A nanobody against an HxlR-type helix-turn-helix protein

The starting design is a nanobody that rests its CDR2 and CDR3 loops against a largely helical surface of the target, an HTH hxlR-type domain-containing protein from candidate division MSBL1.

Target sequence: MNEDKVVSAMDNLLCRKWTLRLLMNLQANSPRRFNEISNDLSGISSKTLSKRLKTLKAKSIIKRKSYSEIPPRVEYSLTEKGEKLIKSFDDVMKWAENWM

Starting nanobody: QVQLVESGGGSVQAGGSLRLSCAASGNTDSLKNYGWFRQAPGKEREGVAALSRVYLVVYYADSVKGRFTVSLDNAKNTVYLQMNSLKPEDTALYYCAAGTKLSWRNLLPQELYDYWGQGTQVTVSA

Co-folded model of the target and the binder:
Amino acid sequence: MNEDKVVSAMDNLLCRKWTLRLLMNLQANSPRRFNEISNDLSGISSKTLSKRLKTLKAKSIIKRKSYSEIPPRVEYSLTEKGEKLIKSFDDVMKWAENWM
Amino acid sequence: QVQLVESGGGSVQAGGSLRLSCAASGNTDSLKNYGWFRQAPGKEREGVAALSRVYLVVYYADSVKGRFTVSLDNAKNTVYLQMNSLKPEDTALYYCAAGTKLSWRNLLPQELYDYWGQGTQVTVSA
């Protein structure tokens, strides 16, 4: 097991502002377009949202699907890996509800 | 100790837009979520849109995704529902609700809400 790789991956996912909220939003409302996510996450800049989506896509946590329409439609959703990741937060969220 | 007052309902033609407002007063600092619900004649009340003040996440019913937007003005303690591209099927009595129970996965179940407004009628004609 490469512990440095695991810890680094978690740092890059969980330590970045907006990442958990983005995943929660996709869990709640998938599929979503970029502008819909931007509106759902009030206060996020387009630059930040683009960076978070790029990171999550690169790690196969979300998928980006482009539809051949005029104008083009692009949607984001959770992969199976992403679904399993967000589900693992159940105990953490229960803890936060009771202690925070 | 929390009162919710809806406004902005009315009649509109299909394809039109309406904006509902819900002013919250009283002990609002304890509130963790706000929701919009609707009940059409002969149907059960259903969740339409909700937001969490704790998780800062919004939730939408499938039937309204892409058309409705929920938002909160913390300074005014006022929750809004922007309804675009309205359809006759959206005709219903719309209720504002607020609650203190946390649920991070889904805020559309009505049992999560302790306070309810009296409702405002939205009528969409063909």
């Amino acid at each position: 097991m490469n512990e440095d790789k695991v810890v680094s991956a978690m740092d890059n996912l969980l330590c970045r502002k907006w990442t958990l909220r983005l995943l929660m939003n996709l869990q709640a409302n998938s599929p979503r377009r970029f502008n819909e996510i931007s509106n759902d996450l009030s206060g996020i800049s387009s630059k930040t949202l683009s960076k978070r989506l790029k990171t999550l896509k690169a790690k196969s946590i979300i998928k980006r699907k482009s539809y051949s329409e005029i104008p083009p439609r692009v949607e984001y959703s959770l992969t199976e890996k992403g679904e399993k990741l967000i589900k693992s937060f159940d105990d953490v969220m229960k803890w936060a509800e009771n202690w925070m | 100790q929390v009162q919710l007052v809806e406004s902005g309902g009315g009649s509109v033609q299909a394809g039109g837009s309406l904006r509902l407002s819900c002013a919250a007063s009283g002990n609002t600092d304890s509130l963790k979520n706000y929701g919009w619900f609707r009940q059409a004649p002969g149907k059960e009340r259903e969740g339409v849109a909700a937001l969490s003040r704790v998780y800062l996440v919004v939730y939408y019913a499938d039937s309204v995704k892409g058309r409705f937007t929920v938002s909160l003005d913390n300074a005014k303690n006022t929750v809004y529902l922007q309804m675009n591209s309205l359809k006759p099927e959206d005709t219903a009595l719309y209720y504002c609700a607020a609650g203190t129970k946390l649920s991070w996965r889904n805020l559309l179940p009505q049992e999560l809400y302790d306070y309810w407004g009296q409702g405002t009628q939205v009528t969409v004609s063909a």

Residues are numbered sequentially along each chain, without an antibody numbering scheme. All structures and effects on binding described here come from computation, and none has been measured.

The nanobody's CDR2, from Tyr55 to Tyr59, runs across the target's Arg21, Met24, Asn25, Ala28 and Asn29. Framework residues Tyr60 and Lys65 also meet Asn29, and Tyr60 reaches the target's Arg32. From CDR3, Trp104 lies against a mostly hydrophobic patch formed by the target's Met24, Ile86, Phe89, Asp90 and Met93, while Arg105 forms a salt bridge to Asp90. This design is the current lead at the outset, and each variant is built on and compared with the lead of the moment.

The first variant has phenylalanine in place of Leu56 and tryptophan in place of Val57, both in CDR2. Leu56 touches the target's Arg21 and hydrogen-bonds to it through the backbone, while Val57 rests on the target's Met24 and Asn25. The pair is expected to hurt binding badly. No reliable placement emerges, perhaps because adjacent aromatic rings crowd this stretch.

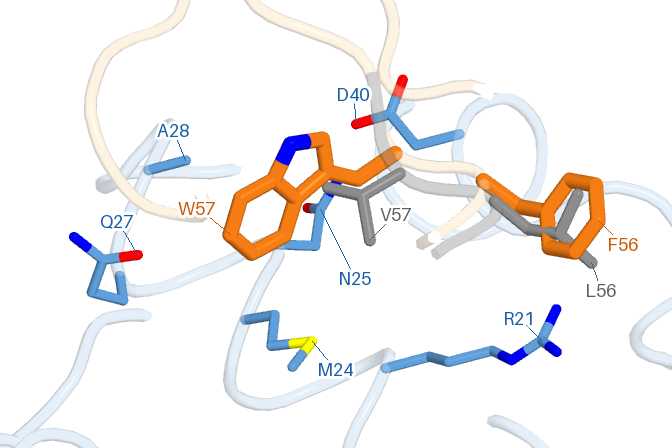
Phenylalanine replacing Leu56 and tryptophan replacing Val57 near the target's Arg21, Met24 and Asn25, with old side chains gray, new ones orange and target residues blue. Each close-up shows one of several predicted models, with close polar atoms joined by dashes; the discussion ignores those that don't recur across predictions.

Next come arginine in place of Tyr55 and alanine in place of Val58. Tyr55 covers the target's Met24 and Met93 and hydrogen-bonds to its Glu97; Val58 touches the target's Asp40 and makes a backbone hydrogen bond to its Asn29. Together they are expected to hurt a great deal, and the binding mode becomes uncertain. Arginine could in principle pair with Glu97, but it is probably a poor cover for the methionines.

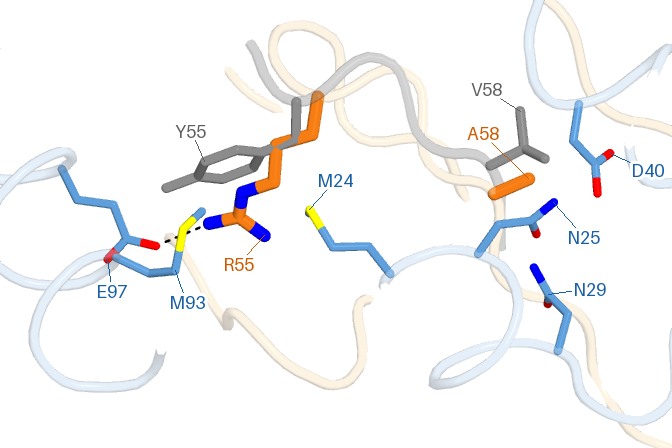
Arginine replacing Tyr55 and alanine replacing Val58, with the target's Met24, Asn29, Asp40, Met93 and Glu97.

Arginine in place of Tyr55 is then paired with threonine in place of Leu102, a CDR3 residue lying against the target's Glu97. This too is expected to hurt severely, with no dependable model of the complex. Losing the ring at 55 is the common factor and likely suspect, though arginine is never tested alone.

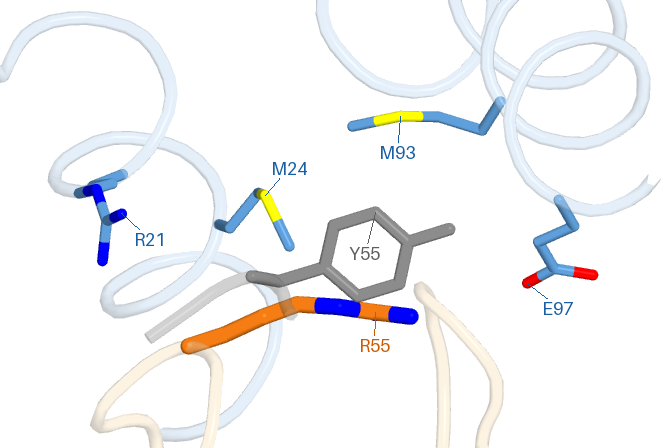
Arginine replacing Tyr55, with the target's Arg21, Met24, Met93 and Glu97.

Tryptophan in place of Leu56, the residue against the target's Arg21, is tried by itself. It is expected to hurt. An indole can stack on arginine, but here the nanobody finds no settled position, suggesting that the ring is hard to accommodate.

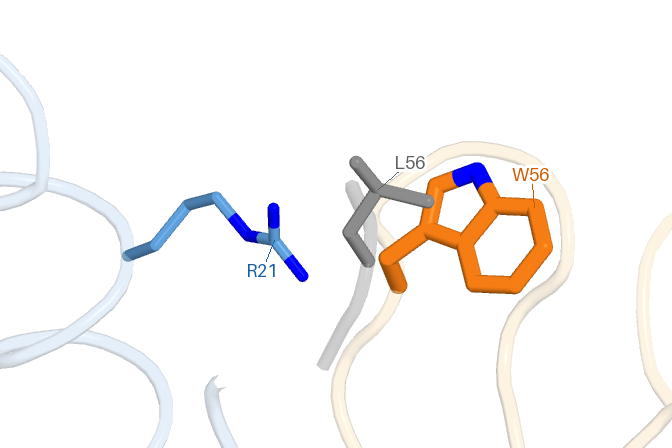
Tryptophan replacing Leu56 beside the target's Arg21.

Another variant has serine in place of Asn33, a CDR1 residue with no steady target contact, and tryptophan in place of Tyr55, the ring over the target's Met24 and Met93. The combination is expected to help, and becomes the current lead. Trp55 keeps the methionine contacts and the hydrogen bond to the target's Glu97, and now also lies against Ala96 and Glu97. Ser33 makes no steady contact either, so the broader ring is the likelier cause, though this variant cannot separate them.

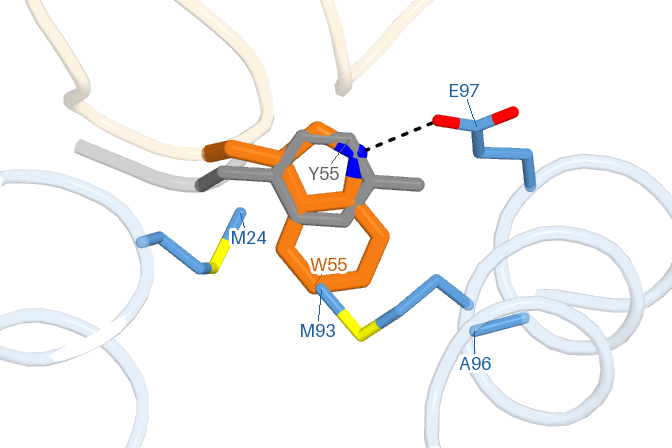
Tryptophan replacing Tyr55 among the target's Met24, Met93, Ala96 and Glu97.

On that background come alanine in place of Val58, which touches the target's Asp40, and isoleucine in place of Leu102, which touches its Glu97. These changes are expected to hurt. Ile102 still meets Glu97 and Ala58 keeps the backbone bond to the target's Asn29, but the Asp40 contact disappears. Alanine may simply be too short.

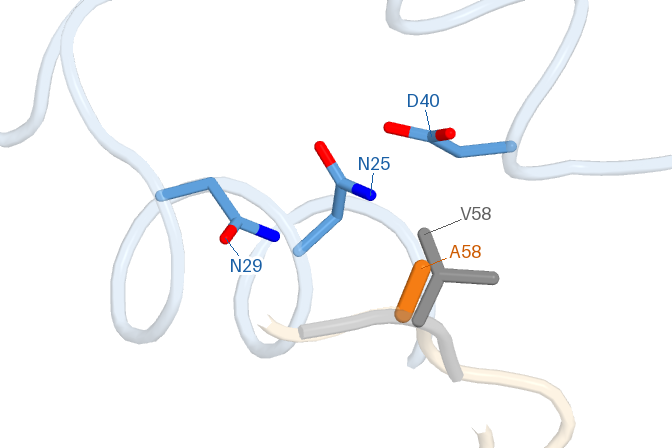
Alanine replacing Val58 near the target's Asn25, Asn29 and Asp40.

Aspartate in place of Ser103 alters a CDR3 residue that only grazes the target's Glu97. The change is expected to help, and joins Ser33 and Trp55 in the current lead. Asp103 has no steady contact with the target, so the contacts do not explain the gain.

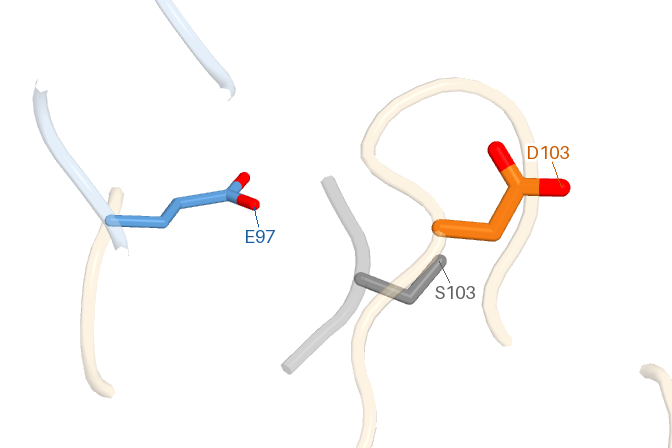
Aspartate replacing Ser103, with the target's Glu97.

Further along CDR3, Arg105 forms the salt bridge to the target's Asp90 and a backbone hydrogen bond to its Gln27. Histidine in place of Arg105 is expected to hurt. The backbone bond survives and histidine still hydrogen-bonds to Asp90, but a short, mostly neutral side chain is probably a weak substitute for a charged partner.

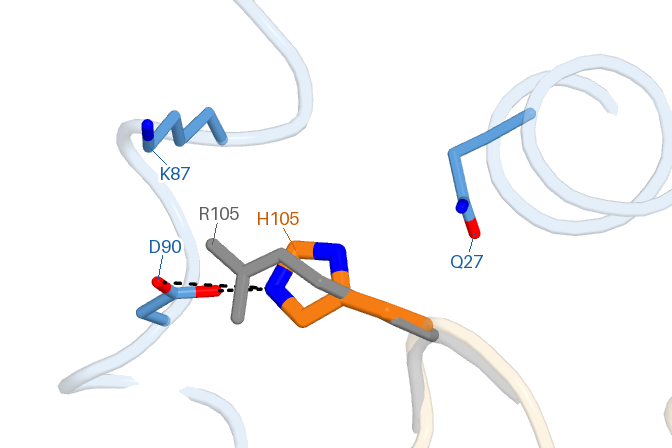
Histidine replacing Arg105 near the target's Gln27, Lys87 and Asp90.

A further variant has glutamine in place of Leu56 and glutamate in place of Leu102, which lie against the target's Arg21 and Glu97 respectively. It is expected to hurt binding. Gln56 hydrogen-bonds to Arg21 but loses leucine's packing, and Glu102 brings a negative charge close to Glu97. Repulsion is a plausible cause, though either change could contribute.

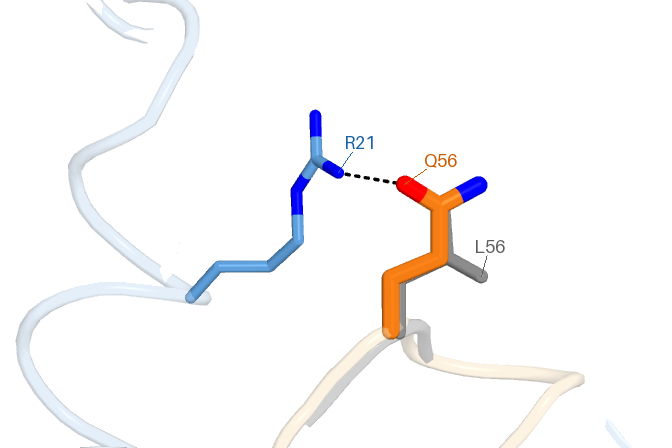
Glutamine replacing Leu56 beside the target's Arg21.

Asparagine in place of Tyr59 removes a CDR2 ring that rests on the target's Ala28. Alone, it is expected to hurt greatly, and the model no longer settles on a clear arrangement. The ring probably supplies a broad surface over the small alanine that asparagine cannot match.

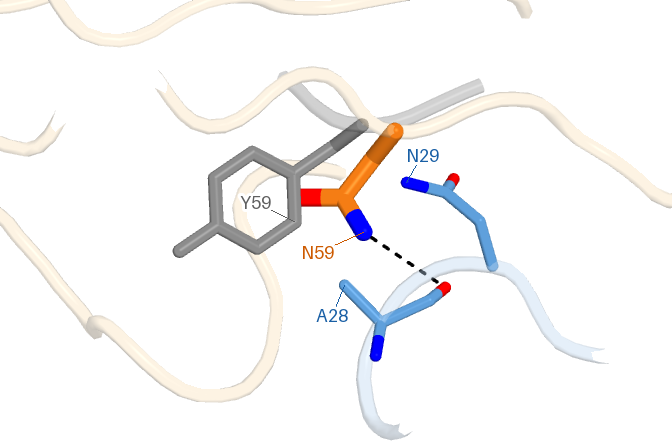
Asparagine replacing Tyr59 near the target's Ala28 and Asn29.

Asparagine in place of Tyr59 is also combined with tryptophan in place of Val54, a CDR2 residue that just brushes the target's Glu97. Again the variant is expected to hurt greatly. Asn59 hardly reaches the target's Ala28 and Asn29, and Trp54 makes a backbone hydrogen bond to its Arg21. Trp55 leaves the target's Met24, Met93 and Ala96 for Asp40 and Ser42, while Leu56 moves onto Met24. The loop appears to have slipped, taking Trp55 off its hydrophobic seat.

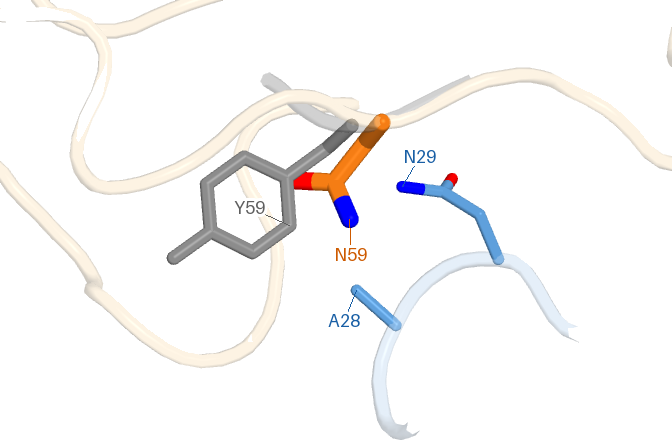
Asparagine replacing Tyr59 in the variant that also carries Trp54, with the target's Ala28 and Asn29.

Tyrosine in place of Val57 changes a residue that, in the current lead, sits on the target's Met24. This is expected to hurt substantially, and leaves no trustworthy placement. Together with the earlier tryptophan here, it suggests that a wide, rigid ring does not fit against this helix.

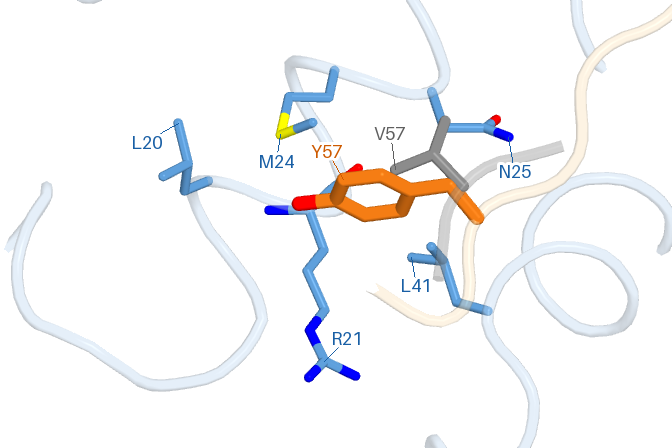
Tyrosine replacing Val57 near the target's Arg21, Met24 and Asn25.

The next variant carries phenylalanine in place of Leu56, threonine in place of Val58 and phenylalanine in place of Leu102, whose side chains meet the target's Arg21, Asp40 and Glu97 in that order. The set is expected to hurt heavily. Thr58 keeps the backbone bond to the target's Asn29 and gains a hydrogen bond to Asp40, and Phe102 still touches Glu97. Phe56, however, only skims Arg21 and Asp40 and loses its backbone bond, which fits the idea that rings sit poorly there without proving it.

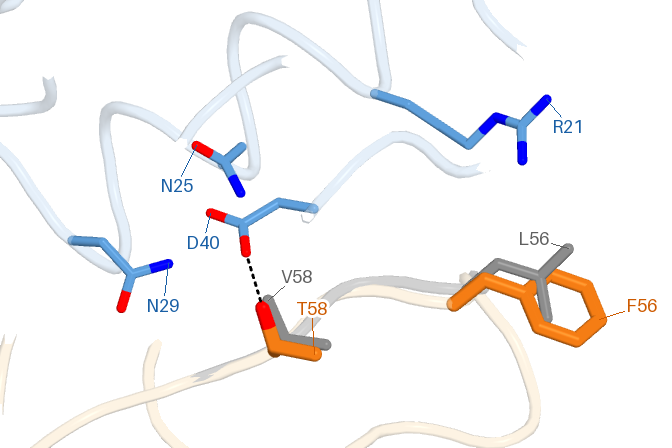
Phenylalanine replacing Leu56 and threonine replacing Val58, with the target's Arg21, Asn29 and Asp40.

Phenylalanine in place of Trp55 comes with isoleucine in place of Leu102. Both old residues touch the target's Glu97, and Trp55 also hydrogen-bonds to it and covers Met24, Met93 and Ala96. The two changes are expected to hurt. Both new side chains retain the packing contacts, but phenylalanine has no donor for Glu97. That lost bond may be the cost, although isoleucine's share is unknown.

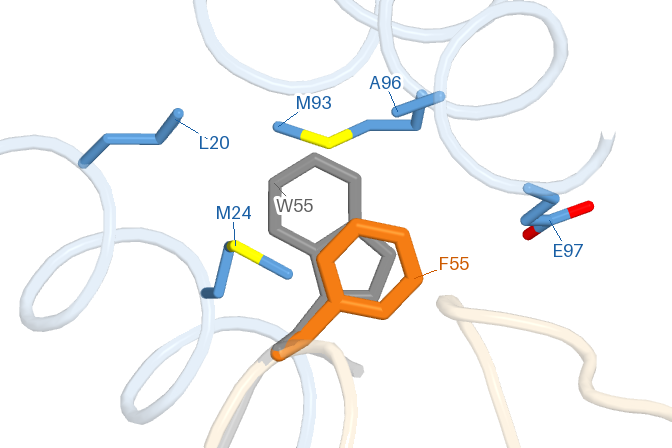
Phenylalanine replacing Trp55 among the target's Met24, Met93, Ala96 and Glu97.

The leucines against the target's Arg21 and Glu97 change again, with valine in place of Leu56 and tyrosine in place of Leu102. This pairing is expected to hurt by a wide margin. Yet both positions keep their contacts, and Trp55 even picks up the target's Leu20, so the contacts leave the result unexplained.

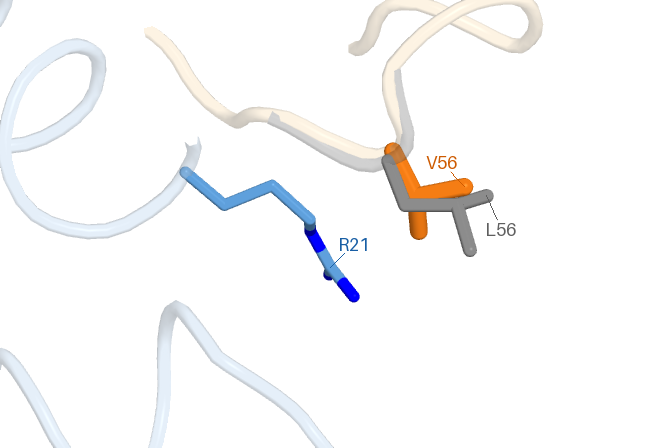
Valine replacing Leu56 beside the target's Arg21.

Another combination has methionine in place of Val57, proline in place of Val58 and asparagine in place of Leu102, where the old side chains touch the target's Met24, Asp40 and Glu97 respectively. It is expected to help, and all three changes enter the current lead. Met57 reaches both Met24 and Asn25, Pro58 keeps the Asp40 contact and the backbone bond to Asn29, and Asn102 hydrogen-bonds to Glu97. The nanobody's Trp104 also gains contact with Glu97, including a backbone hydrogen bond, while Leu56 loses its packing against Arg21 and Lys65 its hydrogen bond to the Asn29 backbone. Flexible methionine may fit where rings do not, proline may stiffen the loop, and a neutral amide suits a carboxylate, but no single change can be credited.

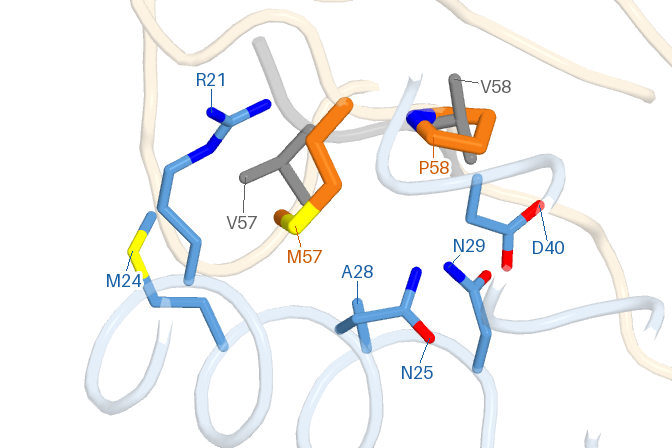
Methionine replacing Val57 and proline replacing Val58, with the target's Met24, Asn25, Asn29 and Asp40.

From this lead come arginine in place of Tyr59, the ring on the target's Ala28, and glutamine in place of Asp103, which lies only at the fringe of the target's Glu97. They are expected to hurt sharply, and no convincing complex forms in the model. Since removing Tyr59 alone was already damaging, its loss is the likelier cause.

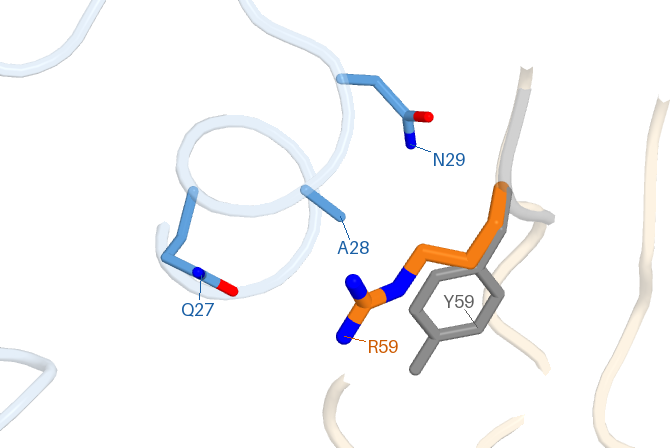
Arginine replacing Tyr59 near the target's Gln27, Ala28 and Asn29.

Tyrosine in place of Trp55 restores the starting residue at the site over the target's Met24, Met93, Ala96 and Glu97. The reversal is expected to hurt. Tyr55 still hydrogen-bonds to Glu97 but misses Ala96. In CDR3, Asn102 and Trp104 lose their hydrogen bonds to Glu97, and Trp104 also loses one to the target's Asp90. This isolates the preference for tryptophan and suggests that its larger ring helps seat the neighboring loop.

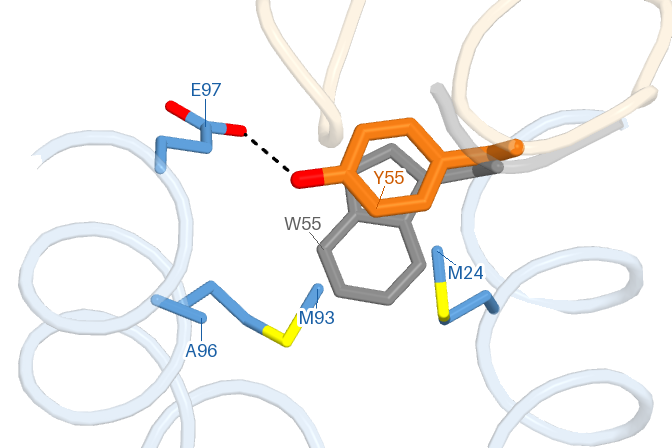
Tyrosine replacing Trp55 among the target's Met24, Met93, Ala96 and Glu97.

Asparagine in place of Trp104 changes a residue that spans the target's Met24, Ile86, Asp90, Met93 and Glu97, hydrogen-bonding to both acids. It is expected to hurt. Asn104 retains only the Met93 contact. Met57 now touches the target's Arg21 and Arg105 leans on its Gln27, but these additions apparently cannot make up for the missing indole.

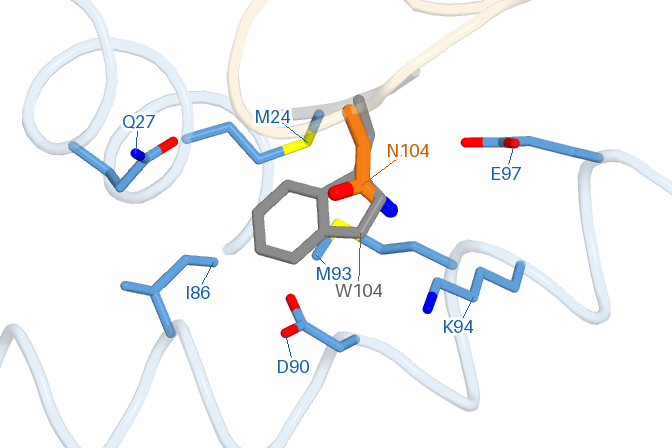
Asparagine replacing Trp104 near the target's Met24, Ile86, Asp90, Met93 and Glu97.

The best design overall therefore carries Ser33, Trp55, Met57, Pro58, Asn102 and Asp103. Its interface is modelled with confidence, and it is predicted to bind far better than the starting nanobody.

Final nanobody: QVQLVESGGGSVQAGGSLRLSCAASGNTDSLKSYGWFRQAPGKEREGVAALSRVWLMPYYADSVKGRFTVSLDNAKNTVYLQMNSLKPEDTALYYCAAGTKNDWRNLLPQELYDYWGQGTQVTVSA

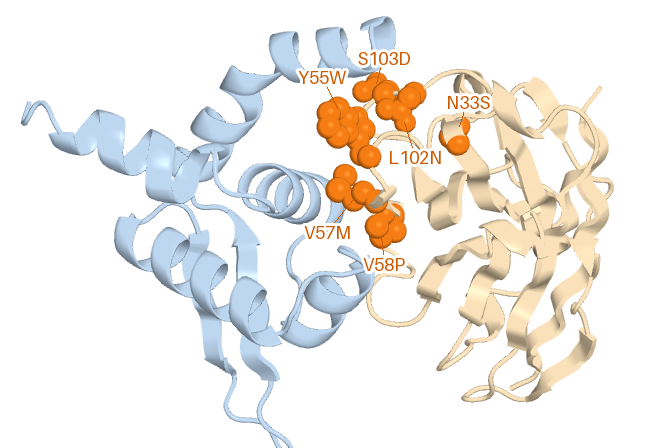
The final complex, with the target pale blue, the nanobody pale orange and the side chains that differ from the start as orange spheres.

For this target, the predictions favor tryptophans at binder positions 55 and 104, covering the target's Met24 and Met93 and offering hydrogen bonds to its Glu97 and Asp90. They favor a positively charged arginine at 105 for Asp90, and tyrosine at 59 over Ala28. Between the CDR2 rings, leucine is preferred at 56, with backbone bonds to the target's Arg21 and Asn29 holding the loop. Methionine at 57, proline at 58 and a neutral donor, asparagine, at 102 are favored as a set. Aspartate at 103 is also favored, for no evident structural reason.

The predictions argue against bulky rings at 56 or 57 and against trading the aromatics at 55, 59 or 104 for nonaromatic polar side chains. More tentatively, because these changes only came with others, they discourage alanine at 58 and a negative charge at 102 beside the target's Glu97.